# Mutating a nanobody against a Mycoplasmopsis cupin domain

A tyrosine on a β-strand, with a flat ring and a hydroxyl that can hydrogen-bond, was the landmark of this site on the cupin type-2 domain-containing protein of Mycoplasmopsis gallinarum. The binder was a 118-residue nanobody. All structures and effects on binding described here were computed rather than measured.

Target sequence: MKNLEVHNLHKIVKKISKNQEINYLVTKKDDFELELIFSNHAKTTWLTDKRYEYVFLIKGKAEIETENKQKIKLKSGDFFLIKPNLKHQVVKTSKKVIWIAIYHN

Starting nanobody: QVQLQESGGGLVQPGGSLRLSCIASGRTDILNVMGWFRQVPGKERTFVSGIDLNGDGTYYVNSVKGRFTISRDRAKNTVYLQMNSLKPEDTAVYYCAAGKSINDLDYWGQGTQVTVSS

This is the structural model for those sequences.
């Protein structure tokens, strides 16, 4: 018997080491990908992707930088689109950050 | 009671690949998550990857995302970690773990050594 399963974003990953980021891949299809990203004071290398990426900051604060030297401070509730091939970097996050990332071609 | 047995470790050059396996036996019906941790001598075990056993979700630490792929064979109660593009920093003892959630892993294997060296 199949049931509706309810999950809570705040309860999926409760412990994460400082400077660590854990990616939970919810689903991946040929033209669609959904992931949850859990971070603790993490920063990334410079990132790029050929796909469109919608990013939602669900919990915490973060700062990103784009290749055009744009620096953006983010807080819970903010979301944005990263167009294909736009290089960007997460410069820092607060403790206990949760992102949703959606990729499509 | 659950027993976990790892295999597939070894010595490989940078850029190489290895596939780890973990077979679960015993009361596997109580497990909801299986995954992998690794440990460098003198340091605590750190998370690598996990997989939901009652769904399709997969977990990766950022340093292995895109290089490692976790998968399972439900019929054999086996979880695999395909490790591609290996780096010297991936050198560690890799432990299989299992439990009720990624936050609650009660069962552990004995570990398998992975060495990445030029």
């Amino acid at each position: 018997m199949k049931n509706l399963e309810v999950h809570n974003l705040h309860k999926i990953v409760k412990k994460i080491s400082k400077n660590q980021e854990i990616n939970y891949l919810v689903t991946k299809k040929d033209d669609f990908e959904l992931e949850l990203i859990f971070s603790n004071h993490a920063k990334t290398t410079w990132l790029t992707d050929k796909r469109y990426e919608y990013v939602f900051l669900i919990k915490g604060k973060a700062e990103i930088e784009t290749e055009n030297k744009q620096k953006i401070k983010l807080k819970s509730g903010d979301f944005f689109l990263i167009k294909p091939n736009l290089k960007h970097q997460v410069v820092k996050t607060s403790k206990k950050v949760i992102w949703i990332a959606i990729y499509h071609n | 009671q659950v027993q976990l047995q790892e295999s597939g470790g070894g010595l490989v050059q940078p850029g190489g690949s290895l596939r780890l396996s973990c077979i679960a036996s015993g009361r596997t019906d109580i497990l909801n998550v299986m995954g992998w941790f690794r440990q460098v001598p003198g340091k605590e075990r750190t998370f690598v990857s996990g997989i939901d056993l009652n769904g399709d979700g997969t977990y990766y630490v950022n340093s292995v995302k895109g290089r490692f792929t976790i998968s399972r064979d439900r019929a054999k109660n086996t979880v695999y970690l395909q490790m591609n593009s290996l780096k010297p920093e991936d050198t560690a003892v890799y432990y299989c773990a299992a439990g009720k959630s990624i936050n609650d892993l009660d069962y552990w294997g004995q570990g398998t050594q992975v060495t990445v060296s030029s």

Numbering runs sequentially along each chain and follows no antibody scheme. The landmark was target Tyr24. Binder Thr58, Tyr60 and Asn62 paired backbone to backbone with target Leu25, Asn23 and Glu21, like neighboring strands in a sheet. The binder's CDR2 loop lay beside target Tyr24, while CDR3 met the target loop from Lys11 to Lys14. Each mutant was made from the running best, initially the starting nanobody, and compared with it.

## 1. D52M+T58V

D52M+T58V was predicted to destabilize the complex. In CDR2, Asp52 had rested against target Tyr24 and hydrogen-bonded to it, whereas methionine only grazed it. Val58 kept the backbone bond to target Leu25 and added packing there. The lost hydrogen bond was a plausible cause, although the pair could not be separated.

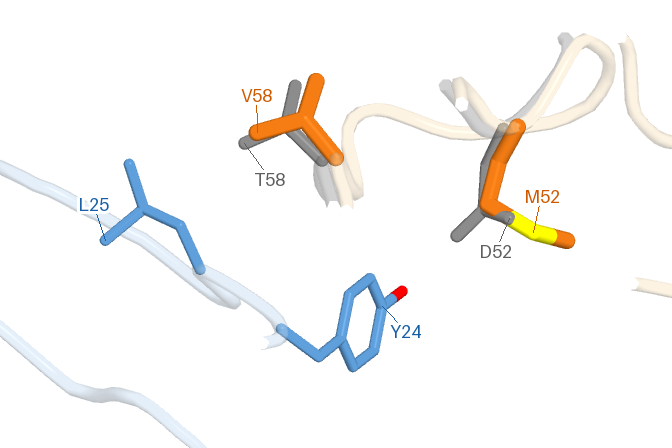
D52M+T58V near target Tyr24 and Leu25, with old side chains gray, new ones orange and target residues blue. In every panel, a dashed line is a polar contact in that particular model; the text counts only contacts that most of the models share.

## 2. T58L+Y59L

T58L+Y59L underperformed in silico. Leu58 kept the backbone bond and leaned against target Leu25. In CDR2, Tyr59 had spanned target Ile12, Val13 and Tyr24, but the smaller leucine met only Ile22 and Tyr24. Binder Asn62 and Lys65 also lost their packing with target Glu21 and Asn23. The gain at Leu25 apparently could not offset these losses.

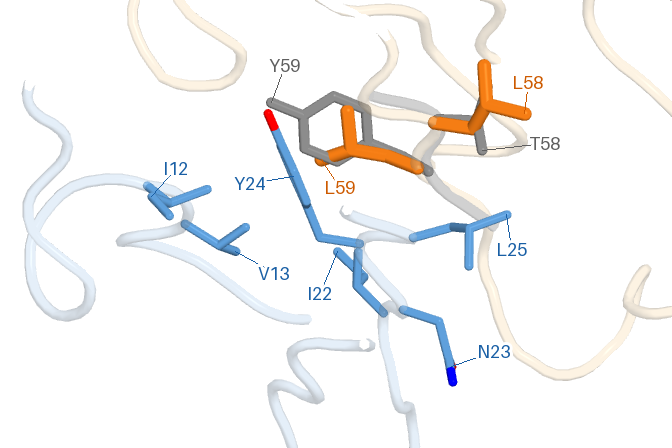
T58L+Y59L beside target Ile12, Val13, Tyr24 and Leu25.

## 3. N103W

N103W, in CDR3, was predicted to be deleterious. Asparagine had hydrogen-bonded to the backbone of target Lys11, Ile12 and Lys14. Tryptophan lay against Val13 and Lys14 without those bonds, and binder Tyr59 and Ile102 both lost contact with Val13. This loop seemed to favor a compact polar partner over a bulky ring.

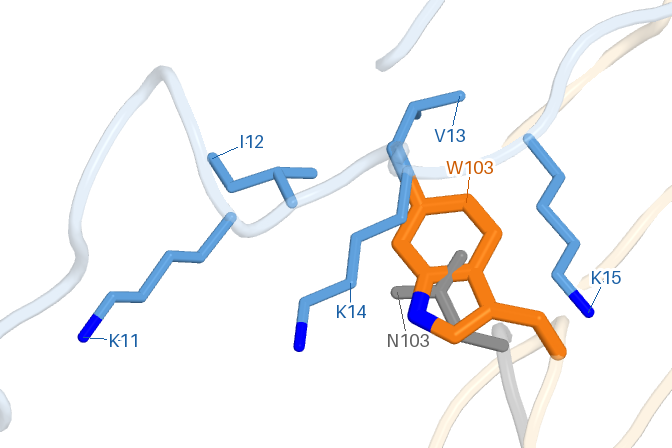
N103W at the target loop from Lys11 to Lys15.

## 4. G57Y+Y59S

G57Y+Y59S underperformed by a wide margin in silico. The mutant could not be placed reliably, so its contacts were unknown. It put a ring where CDR2 Gly57 had skimmed target Tyr24 and Leu25, and removed the ring that had covered Ile12 and Val13. Either mutation could have been responsible.

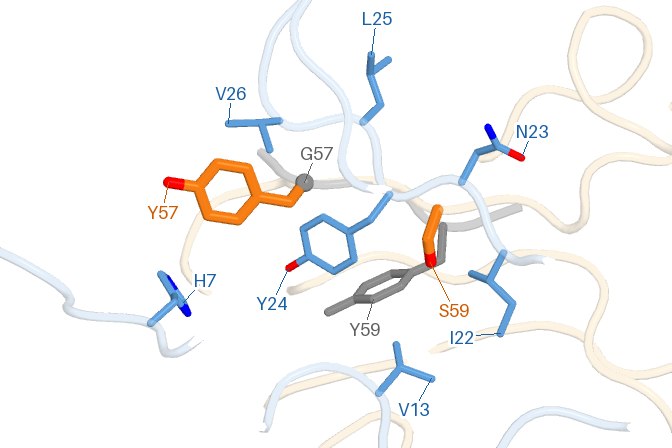
G57Y+Y59S near target Val13, Tyr24, Leu25 and Val26.

## 5. G57M

G57M was predicted to destabilize the complex. Methionine reached target Tyr24 and Val26, where glycine had made little contact, so the contacts did not explain the result. Glycine may have allowed a backbone shape or close approach that a side chain hindered.

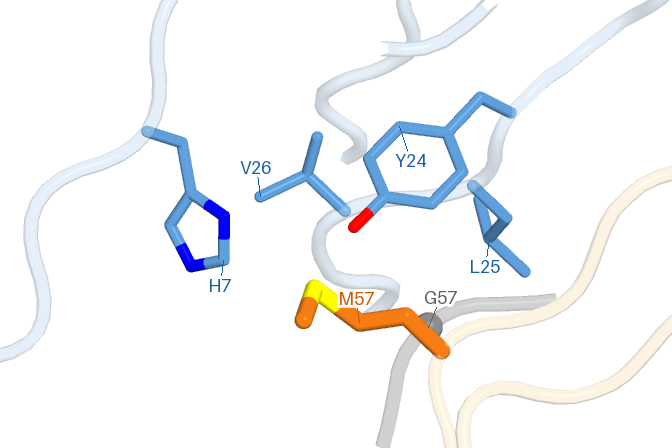
G57M beside target Tyr24, Leu25 and Val26.

## 6. D52P+G57Q

D52P+G57Q was predicted to be strongly deleterious. No trustworthy binding arrangement emerged. Proline could not reproduce the Asp52 side-chain bond to target Tyr24, and swapping a proline in and a glycine out may also have distorted CDR2.

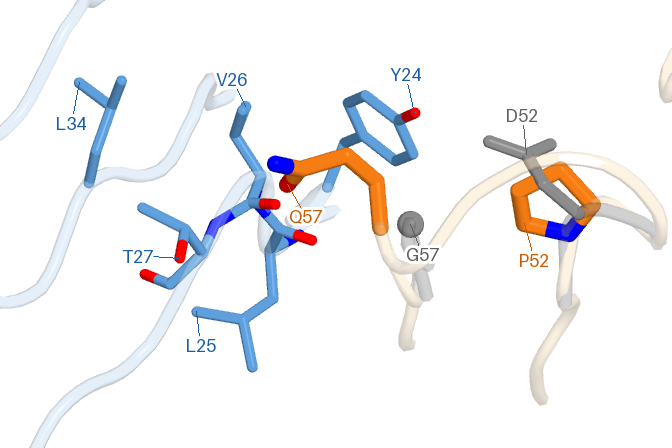
D52P+G57Q laid onto the earlier design's pose, near target Tyr24, Leu25 and Val26.

## 7. D52S

D52S underperformed in silico. Serine lost the hydrogen bond to target Tyr24 and hardly reached that residue. Polarity alone seemed insufficient, perhaps because a short, neutral hydroxyl could not replace a carboxylate.

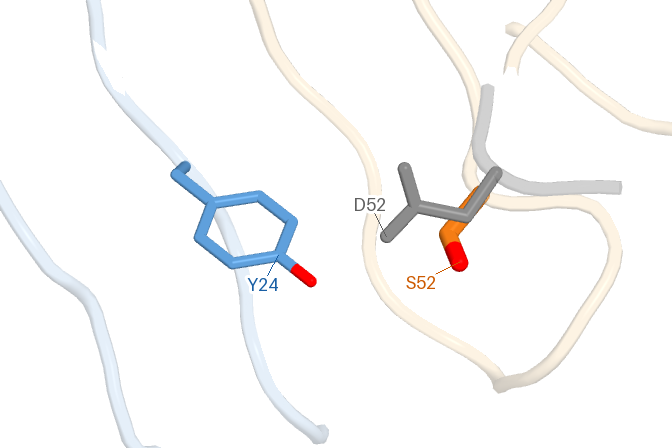
D52S beside target Tyr24.

## 8. D52L

D52L was predicted to be deleterious. Leucine branches as aspartate does, but its side chain cannot hydrogen-bond, and it merely brushed target Tyr24. Together with the serine result, this suggested that position 52 needed both reach and a hydrogen-bond acceptor.

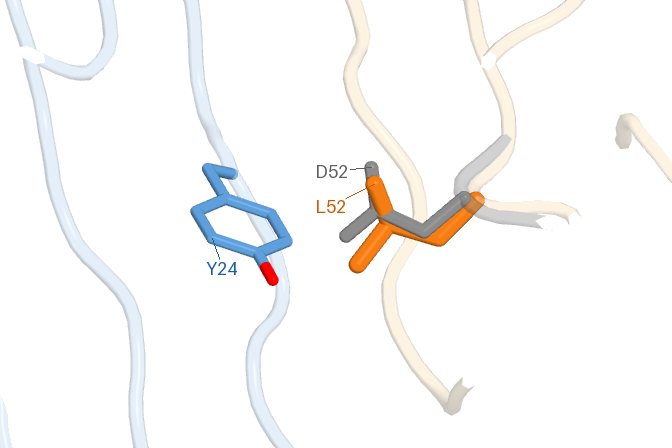
D52L beside target Tyr24.

## 9. G57Y

G57Y alone was predicted to destabilize the complex substantially. Like methionine, tyrosine gained contact with target Tyr24 and Val26, but binder Asp52 lost its hydrogen bond to Tyr24. The ring probably crowded that pairing, so added contact came at a neighbor's expense.

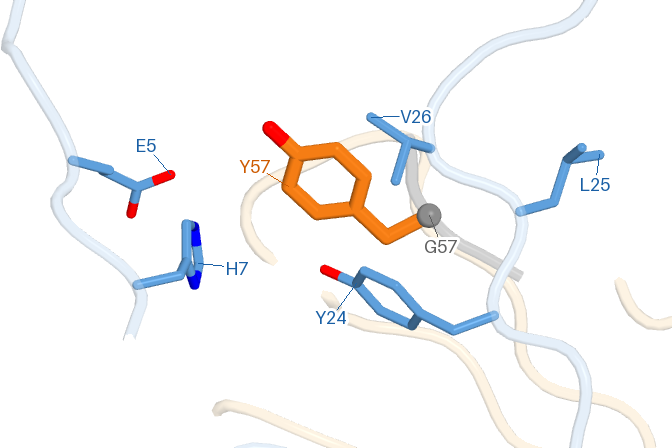
G57Y near target His7, Tyr24 and Val26.

## 10. D52N+N103K

D52N+N103K underperformed badly in silico. Its placement was too uncertain to yield contacts. Asn52 removed the charge facing target Tyr24, while Lys103 put a long, positive side chain near the target's lysine-rich loop. Both were plausible liabilities, but neither was isolated.

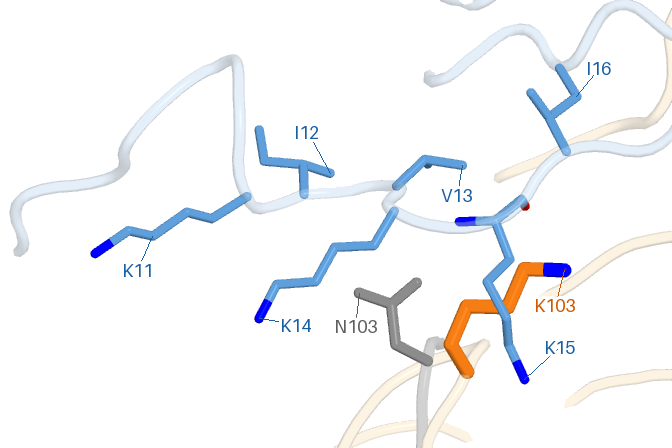
N103K laid onto the earlier design's pose, beside target Lys11 through Ile16.

## 11. Y59H+N103D

Y59H+N103D was predicted to be severely deleterious. The model settled on no dependable pose. Histidine offered a smaller, more polar ring to target Ile12 and Val13, and aspartate lacked the amide with which Asn103 could donate bonds to the target backbone. Their separate effects remained unknown.

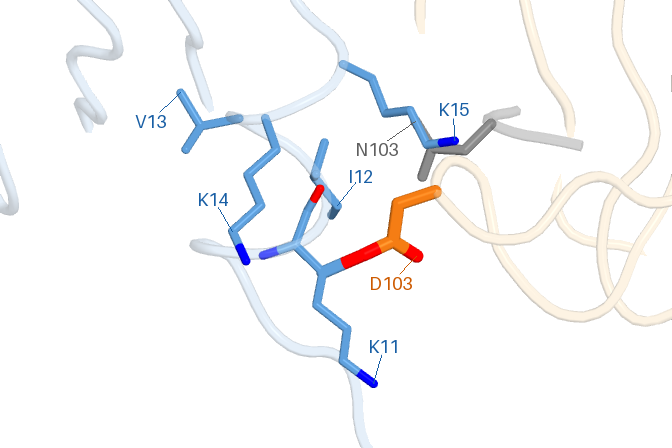
N103D beside the target loop from Lys11 to Lys15.

## 12. D56Y

D56Y, in CDR2, underperformed in silico. Aspartate had only grazed target Leu25, whereas tyrosine lay against Glu5 and His7 and hydrogen-bonded to Glu5. These gains did not account for the outcome, and the starting nanobody remained the running best.

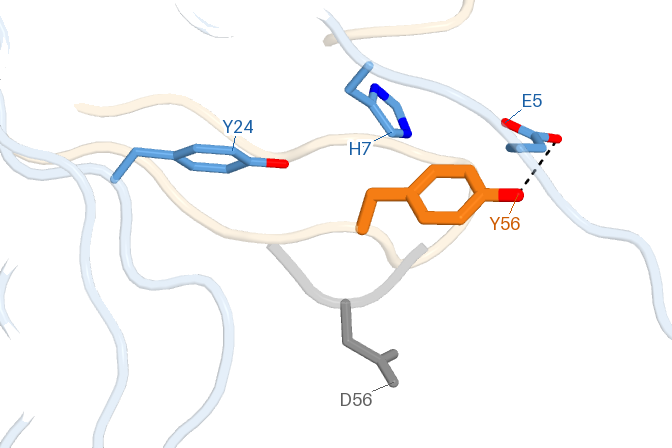
D56Y near target Glu5, His7 and Tyr24.

## 13. D56F

D56F was predicted to stabilize the complex and became the running best. Phenylalanine settled against target His7 and Tyr24, turning a marginal position into an aromatic contact. Lacking tyrosine's hydroxyl, the ring may have been freer to lie against Tyr24.

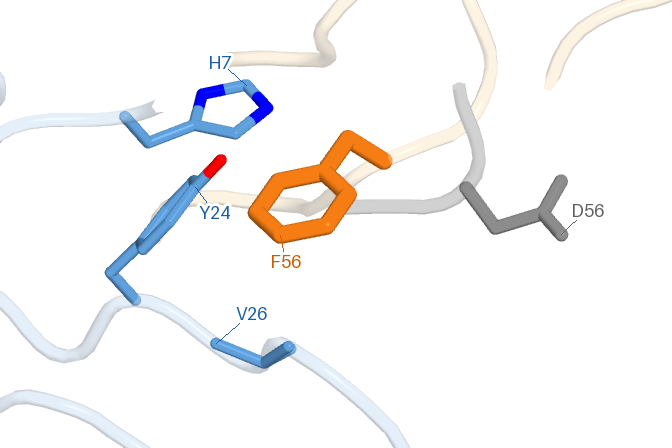
D56F near target His7, Tyr24 and Val26.

## 14. N54R+F56Q

N54R+F56Q was predicted to destabilize the complex severely. The mutant had no reliable placement. Glutamine removed the ring that had met target His7 and Tyr24, while arginine added bulk and charge where CDR2 Asn54 had skimmed target Glu5. Losing the ring was a plausible, unisolated cause.

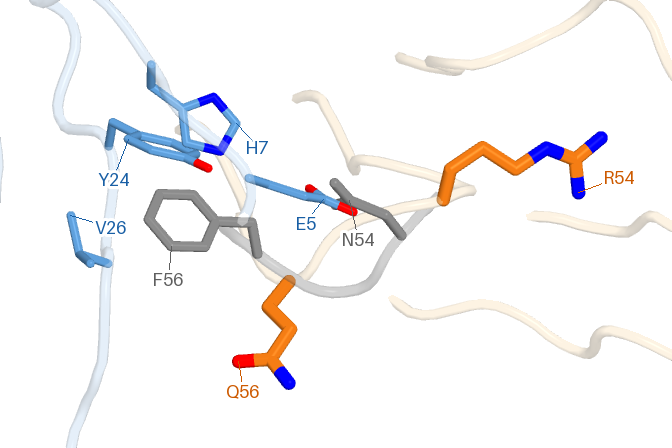
N54R+F56Q near target Glu5, His7, Tyr24 and Val26.

## 15. N54S+N103D

N54S+N103D outperformed the running best in silico, and both mutations were carried forward alongside D56F. Ser54, like asparagine, made little contact with target Glu5. In the running best, Asn103 had bonded to the backbone of target Ile12 and Lys14. Asp103 bonded to that of Lys14 and Lys15 and rested against both.

A carboxylate can accept bonds from backbone NH groups and complements nearby lysines, although neither mutation could be credited alone. N103D had also appeared in mutant 11, which cast suspicion on Y59H there, but the backgrounds differed.

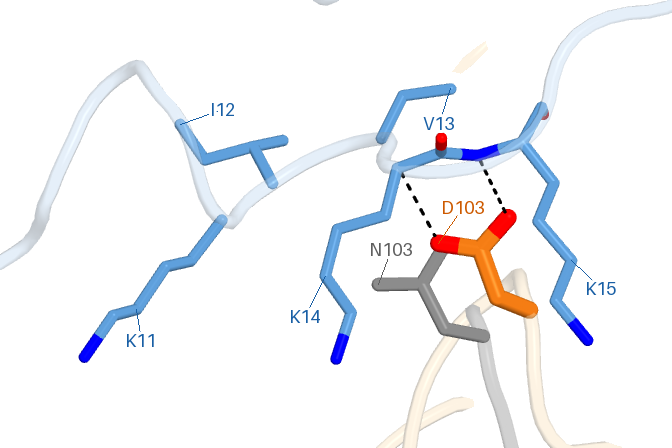
N103D beside target Lys11 through Lys15.

## 16. F56Y

F56Y was predicted to be strongly deleterious. In the running best, Phe56 touched target His7, Tyr24 and Val26. Tyrosine kept only His7, while binder Val61 gained contact with target Gln20. As in mutant 12, tyrosine missed Tyr24, suggesting that its hydroxyl kept the ring from seating on this largely nonpolar patch.

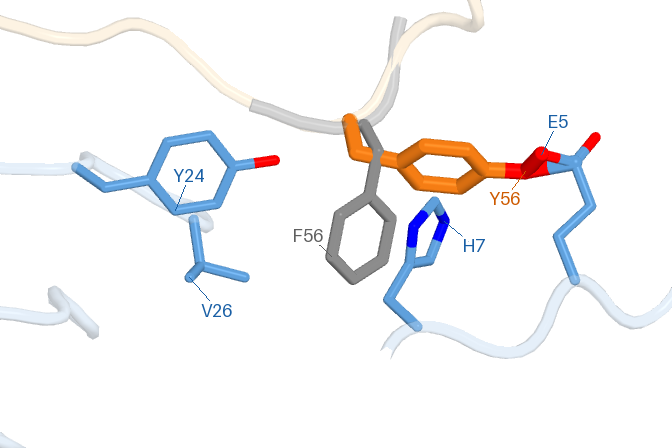
F56Y near target Glu5, His7, Tyr24 and Val26.

## What this target wants from a binder

The best design overall carried N54S+D56F+N103D. It far outperformed the start in silico, with a confidently modelled interface.

Final nanobody: QVQLQESGGGLVQPGGSLRLSCIASGRTDILNVMGWFRQVPGKERTFVSGIDLSGFGTYYVNSVKGRFTISRDRAKNTVYLQMNSLKPEDTAVYYCAAGKSIDDLDYWGQGTQVTVSS

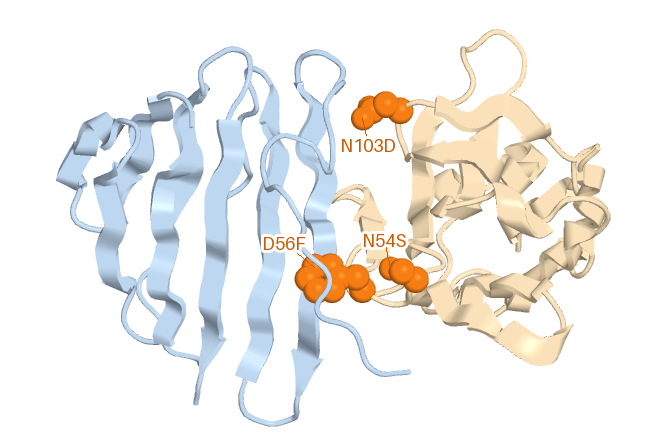
The whole final complex, with the target pale blue, the binder pale orange and side chains that differ from the start as orange spheres.

The predictions favored surrounding target Tyr24 with a hydrogen bond from binder Asp52, a hydroxyl-free ring at Phe56 and a broad aromatic at Tyr59, though Tyr59 was only changed in pairs. They also favored glycine at binder position 57 and a compact polar residue at 103, ultimately aspartate together with Ser54.

The final interface retained the backbone pairing of binder Thr58, Tyr60 and Asn62. It also kept binder Phe47 against target Ile22, binder Ile102 against target Val13, and a salt bridge from binder Lys65 to target Glu35, none of which was tested directly.

The predictions argued against replacing Asp52, adding bulk at 57 or 103, and putting tyrosine at 56. Extra contact often failed to help, and the modelled interface fared best when new side chains fitted around the existing hydrogen bond to target Tyr24.